The target is a glyoxalase/fosfomycin resistance/dioxygenase domain-containing protein from Enterococcus: MYQQLTANLMVDSIEETLVFYQEKLSFSLVASVPNDEGYLQFAIVEKDGLHLMFQERRNLIKEYPMLETSATKPGITLFIKVTDFDQLYQSLKSNVTLAADLHETFYGTKEFAILDNSGYVLTFAES

The starting binder is an antibody Fv, numbered sequentially along its heavy and light chains: VH: QVQLQQPGADLVRPGVSVKLSCKASGYTFTEYFMNWVKQRPGQGLEWIGMINPSNGKARLSQKFKDKATLTVDKSSSTAYMQLSSPTSEDSAVYYCARYDVAYRILDYWGQGTLVTVSA VL: DIVLTQSPASLTVSLGQRATISCRASKSLKRLKYNQLEWYQQKPGQPPKLLIYRASTLQSGIPARFSGSGSRTDFTLTINPVEADDVATYYCQQTVKLPYTFGGGTKLEIK

Structure prediction before any mutation:
């Protein structure tokens, strides 16, 4: 029985990623794991019961060598259904880089997409 | 309205361990680390260490490794520092300070506890 | 451990003048995009108060007459113009590498 699915995103700096997700998207830090030098190697954030994980690139590659890369290159997108869609769009549209501006899908829902600090695409969709 | 509340003073006999408290309010206690800083009278600031309240793991500077023990009580949002085997060199003001892990800064400080180790 | 050397140890200026305080690090404080150097103000009987972080970013609620500059190993706190409320001791701190360390302090006085 599957219980929960949580994305673990490769990032170059968890500290900079936390700044983006806390300030632009109102996520809260749930847990973090620093390395011996005090820089974060792993973190979990939460908003409205939804969780995301971030792992620093070198640490993640050490755990899973098949993910080897010289720079973070996002290979997934995140699709997020929201309530209060119009308020969210108005609060974000001039404060973050848009990957796709407001549009209506063929099945009649509104969407827009943003880029996070690492280049991950987050699509927000009207519920 | 972030506040870090510390007792103003503690008089300590040599060799009798003392446990200093730092009660946090106005923010989510487990979201920020707690740091401890020593300041001897008329002297500069010295970093003791920090603790992650979410898992209880601490990092101490080497100088304080055998002198200080950092703990937290999540239910009361309180951080503690225990000084073992105090000597006159441990007489100082001890500050707790909130550490923002994203910016890596000490943004809010307690008023400090003056520890006096009597001869 | 990274040693931070502040100069001067003591500084006396006239009201309305510029005060400049130096902090030099034994190793670079730059990691990725930012220099992890903080400046604090401490008045007698009070805890330190954060003024500037990441070498040059002004903390919320701090007057614009405080500024920070510098990179890698050489950093400067500037107070311009100096006001009576600025009588304090100023400390730099590095948070690039454990253990975090402070400079020795600079005491600012007004003529």

The site spans an acidic helix bearing Glu15, Leu18, Val19 and Glu23, a strand region from Leu29 to Pro34, and a loop from Glu37 to Leu40. Binder residues are always labelled heavy or light; unlabelled ones are the target's. All structures and effects described here come from computer prediction, not from measurement.

The first variant is heavy E31F, in CDR-H1. Heavy Glu31 lies against target Leu29 and hydrogen-bonds to its backbone and to Gln22. Following this mutation, the binder is predicted to bind much more weakly. The variant cannot be placed reliably, perhaps because phenylalanine adds bulk and cannot make those hydrogen bonds. The starting design remains the running best.

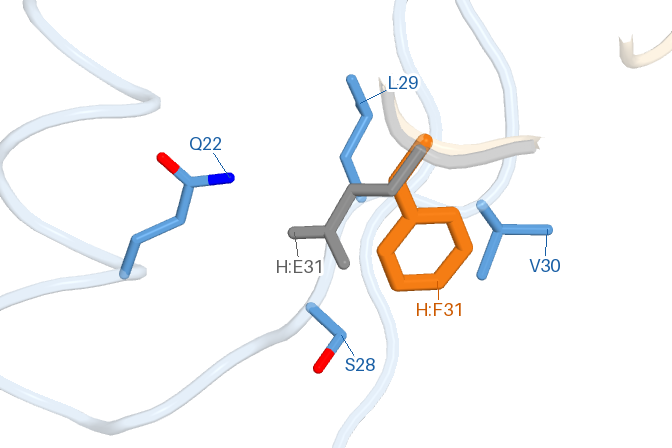
Heavy E31F is overlaid on the earlier pose near Gln22 and Leu29, with the old side chain gray, the new one orange and target residues blue. The close-ups each come from a single predicted structure, whose polar contacts are dashed; the text counts only contacts that most of the models share.

Light R54A shortens a CDR-L2 arginine that only grazes Val19. The variant's predicted grip is about as tight as before. Alanine makes no consistent contact, so the arginine seems to contribute little. The mutation is not kept.

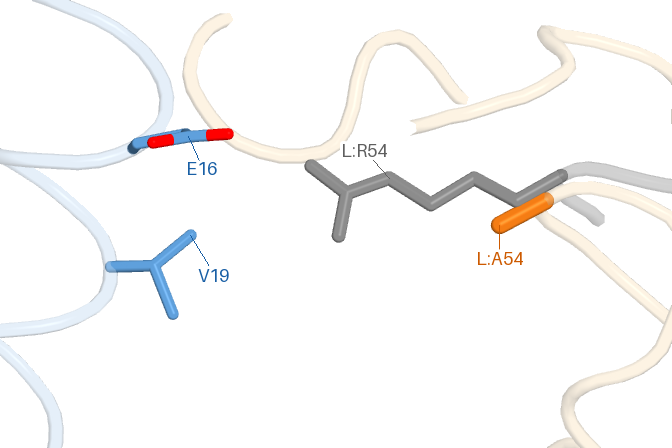
Light R54A is shown near Glu16 and Val19.

Light R31V replaces a CDR-L1 arginine resting on Tyr39. If it is made, the binder is expected to bind far worse. No dependable pose emerges; a short, branched side chain may be unable to lie along the tyrosine ring.

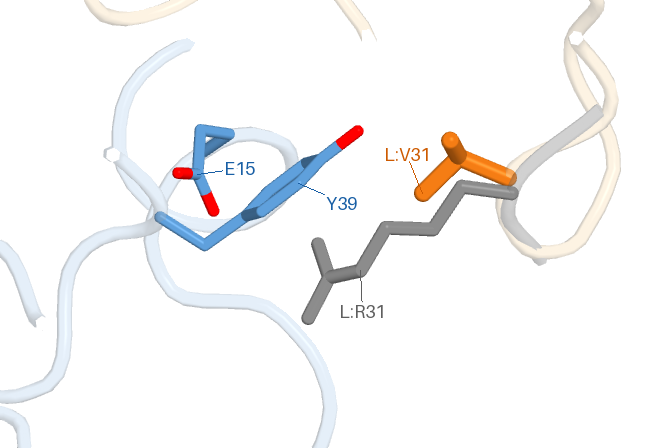
Light R31V is overlaid on the earlier pose near Glu15 and Tyr39.

Light R54Y puts an aromatic ring in place of the arginine at the edge of Val19. It is predicted to be strongly unfavorable for binding, and the pose becomes uncertain. Since alanine is tolerated, the trouble probably lies in accommodating the ring.

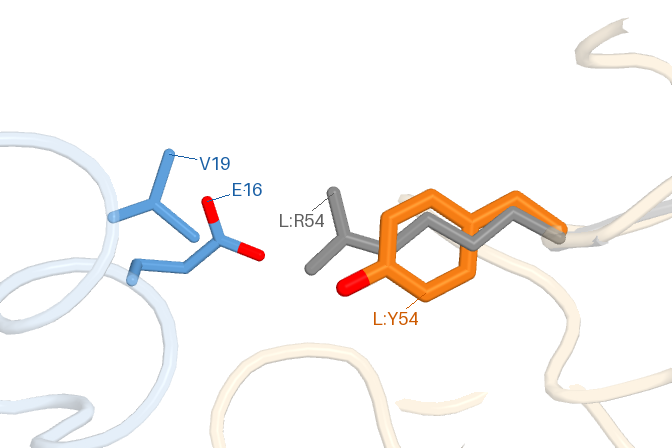
Light R54Y is overlaid on the earlier pose near Glu16 and Val19.

Light L98K alters a CDR-L3 leucine that sits against Glu37 and Gly38. With this mutation, modelled binding is much weaker, and the binder has no well-defined placement. A positive charge beside Glu37 apparently cannot replace the leucine's nonpolar fit.

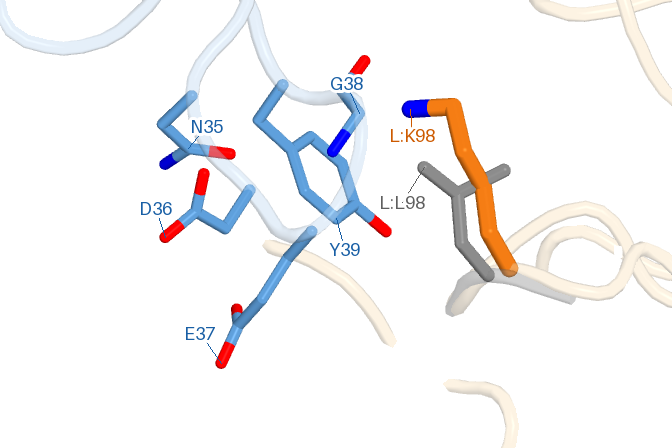
Light L98K is overlaid on the earlier pose beside the Asn35 to Tyr39 segment.

Heavy S54N enlarges a CDR-H2 serine that brushes Val30 and Ala31. The variant's predicted grip is looser, and its pose is unreliable. A polar amide may be a poor match for these nonpolar neighbours.

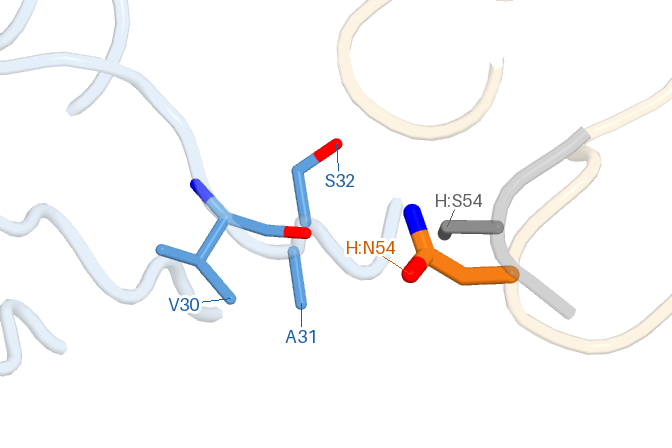
Heavy S54N is shown beside Val30, Ala31 and Ser32.

Light L98S puts a small polar residue where leucine covers Glu37 and Gly38. With serine there, the binder is expected to bind far worse. Again no trustworthy pose is found. Together with lysine, this suggests a need for leucine's shape and hydrophobicity.

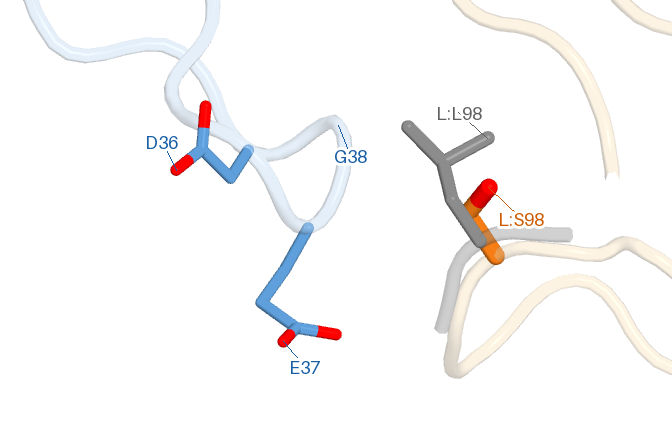
Light L98S is shown beside Asp36, Glu37 and Gly38.

Heavy S54V makes the serine bordering Val30 and Ala31 hydrophobic. The mutation is computed to be favorable for binding. Valine settles against Ala31, probably supplying a compact nonpolar surface that serine and asparagine lack. This variant becomes the running best.

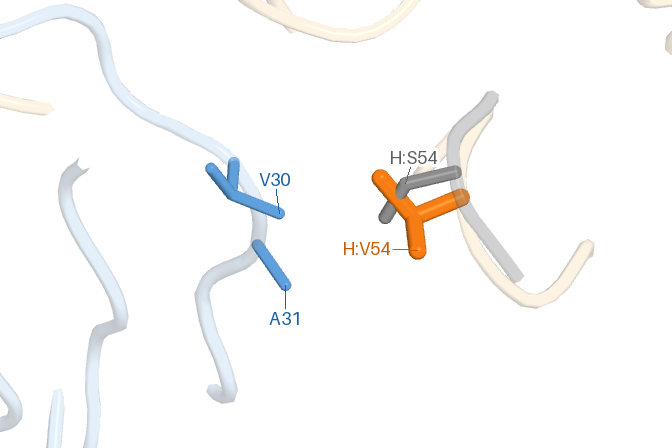
Heavy S54V is shown beside Val30 and Ala31.

Heavy A102V adds two methyl groups to the CDR-H3 alanine that touches Leu18. Following this change, predicted binding is much weaker. The complex can no longer be modelled with confidence, which suggests too little room against the helix for a branched side chain.

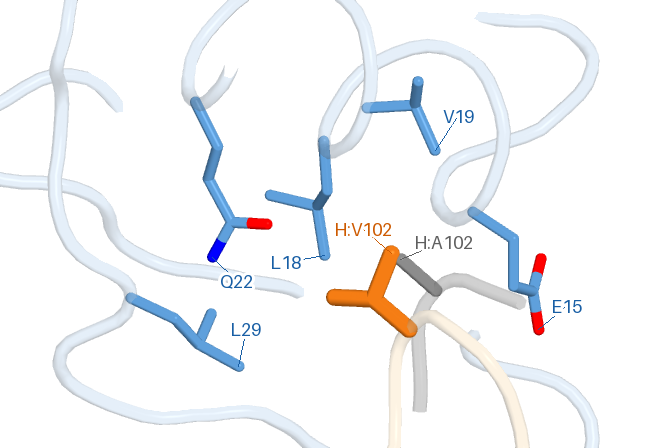
Heavy A102V is shown among Glu15, Leu18, Val19, Gln22 and Leu29.

Heavy Y103M replaces the CDR-H3 tyrosine that leans on Val19 and hydrogen-bonds to Glu23. The variant's modelled grip is far looser, and its position is uncertain. Methionine lacks both the ring and the hydroxyl, and either loss could be responsible.

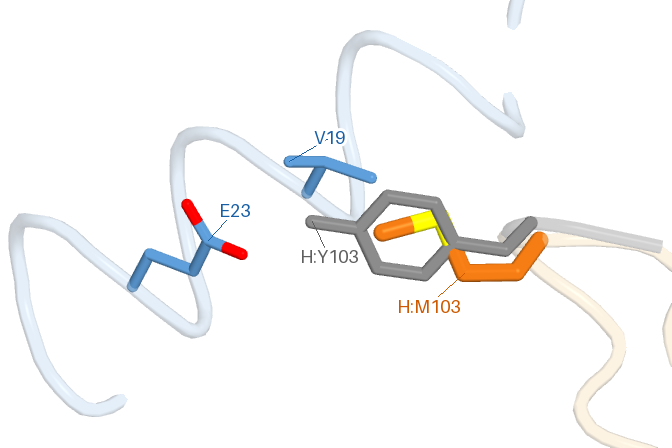
Heavy Y103M is shown beside Val19 and Glu23.

Light R31G removes the side chain resting on Tyr39. If it is made, the binder is predicted to bind worse. Glycine keeps only a marginal contact with Tyr39, consistent with a need to cover that ring. The contacts do not explain why valine, in the earlier background, costs more.

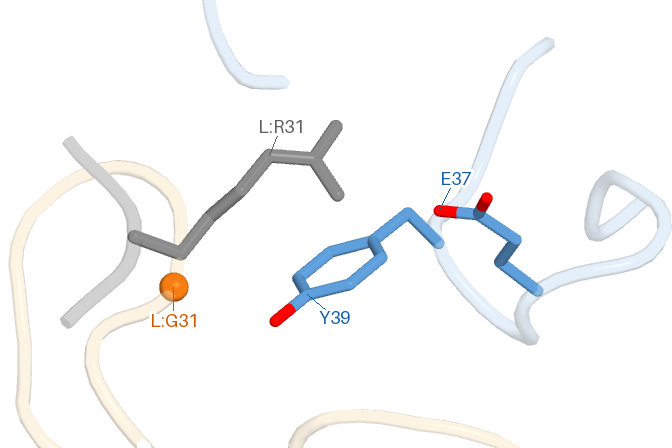
Light R31G is shown near Glu37 and Tyr39.

Light L32K changes a CDR-L1 leucine that skims Asp12 and Ser13. It is predicted to favor binding. Lysine makes firmer contact with Ser13, and its charge may suit the acidic surroundings, although no salt bridge appears. It joins heavy S54V in the running best.

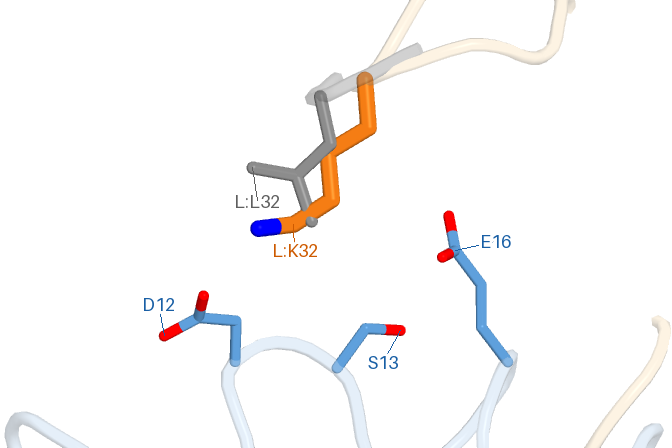
Light L32K is shown beside Asp12, Ser13 and Glu16.

Light R54F again replaces the arginine that grazes Val19. Following this mutation, the binder is expected to bind more weakly. Phenylalanine finds no lasting contact. Both aromatic residues tried here are thus costly, though the contacts do not show why.

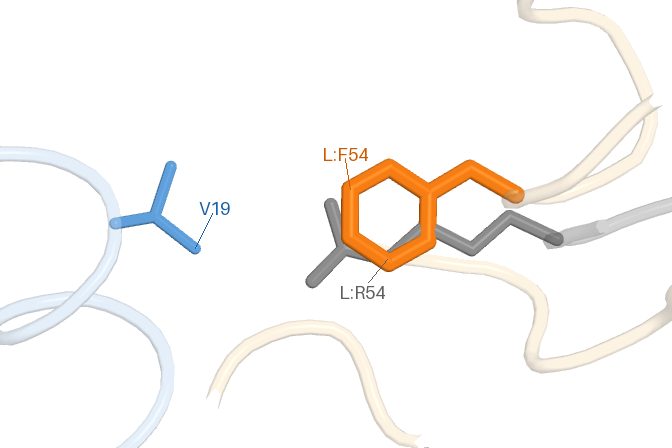
Light R54F is shown near Val19.

Light V96H changes a CDR-L3 valine that hydrogen-bonds to Tyr39 through its own backbone. The variant's predicted grip is tighter. Histidine preserves that bond, adds a side-chain hydrogen bond and nestles against Tyr39. Nearby, light Lys97 now meets Glu37 in a salt bridge, and light Leu98 bonds to Glu37 backbone to backbone. The polar ring probably helps seat the whole loop. The mutation is added to the running best.

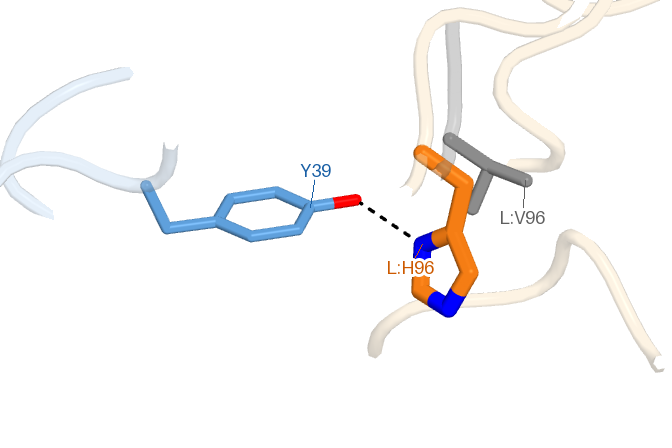
Light V96H is shown beside Tyr39.

Heavy F33L replaces the CDR-H1 phenylalanine lying against Pro34. With leucine there, the binder is expected to bind far worse. Leucine holds no stable contact, and heavy Val54 loses Ala31, although heavy Tyr103 now presses on Glu23. Proline stacks well on flat aromatic faces, which leucine cannot offer.

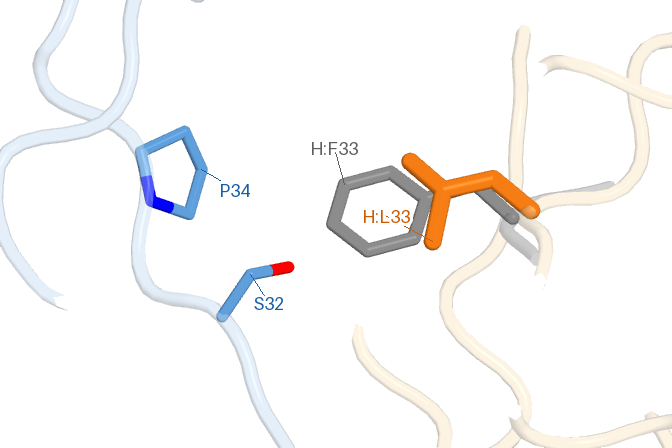
Heavy F33L is shown near Ser32 and Pro34.

Heavy F33R exchanges the same ring on Pro34 for a long, charged side chain. It is computed to be unfavorable for binding. Arginine reaches Pro34 and hydrogen-bonds to the side chain and backbone of Ser32, and heavy Tyr103 again presses on Glu23. However, heavy Asn52 loses its bond to Ser32, and heavy Val54 loses Ala31. Keeping the proline contact may explain why arginine costs less than leucine, but its new bonds come at its neighbours' expense.

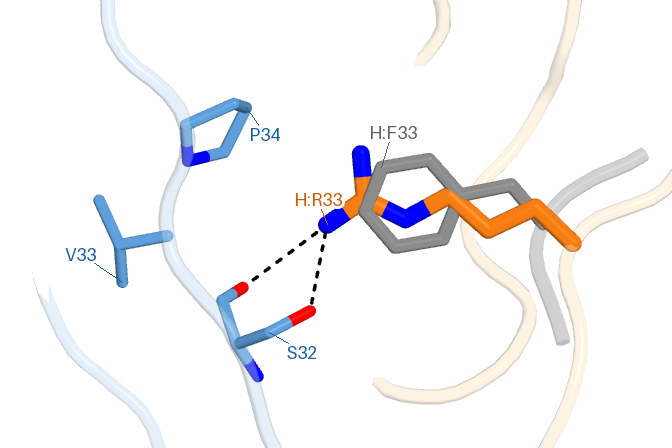
Heavy F33R is shown beside Ser32, Val33 and Pro34.

Light R31H replaces an arginine that, in the running best, both rests on Tyr39 and forms a salt bridge with Glu15. Following this mutation, predicted binding is about as strong as before. Histidine keeps the Tyr39 contact without the salt bridge. Taken with valine and glycine, this suggests that covering the ring matters more than charge. The mutation is not kept.

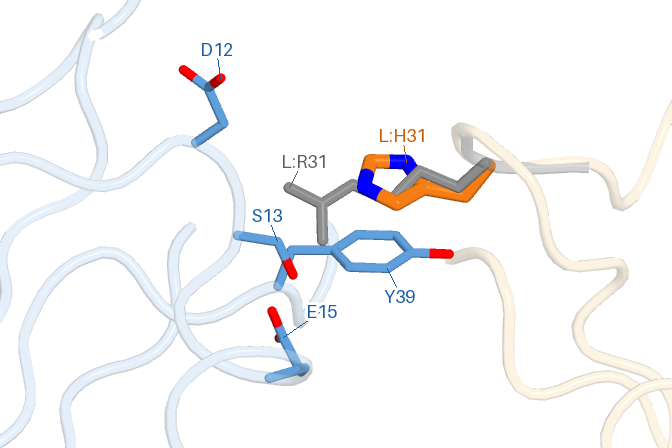
Light R31H is shown near Asp12, Ser13, Glu15 and Tyr39.

The best design overall carries heavy S54V, light L32K and light V96H. It has a confidently modelled interface and is predicted to bind far better than the starting design.

Its sequence is: VH: QVQLQQPGADLVRPGVSVKLSCKASGYTFTEYFMNWVKQRPGQGLEWIGMINPVNGKARLSQKFKDKATLTVDKSSSTAYMQLSSPTSEDSAVYYCARYDVAYRILDYWGQGTLVTVSA VL: DIVLTQSPASLTVSLGQRATISCRASKSLKRKKYNQLEWYQQKPGQPPKLLIYRASTLQSGIPARFSGSGSRTDFTLTINPVEADDVATYYCQQTHKLPYTFGGGTKLEIK

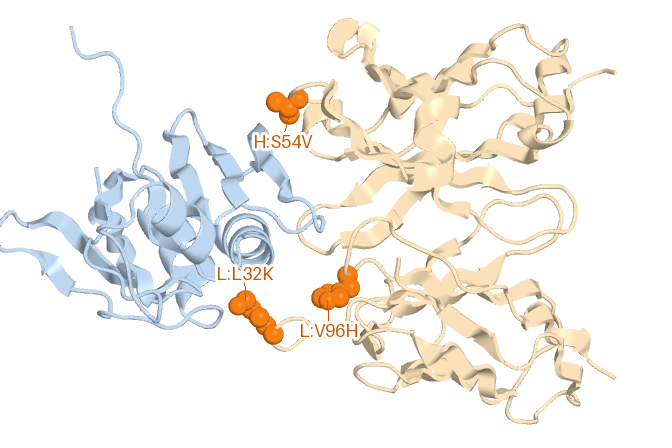
The final complex is shown with the target pale blue, the binder pale orange and the mutated side chains as orange spheres.

Against the target's helix, the predictions favor a small residue at heavy 102 for Leu18 and tyrosine at heavy 103 for Val19 and Glu23. Heavy Arg104, never varied, links Glu15 to Gly38 and Tyr39. Along the strand, they favor glutamate over phenylalanine at heavy 31 beside Leu29, an aromatic ring at heavy 33 on Pro34, and a compact hydrophobe at heavy 54 on Ala31. Around the loop, they favor arginine or histidine at light 31 and histidine at light 96 for Tyr39, with leucine at light 98 over Glu37 and Gly38. Lysine suits light 32, beside Ser13.

The predicted gains all come where a side chain was making little contact. The predictions argue against branching at heavy 102, aromatic rings at light 54, polar replacements at light 98, asparagine at heavy 54, and giving up the side chains that cover the target's Pro34 and Tyr39.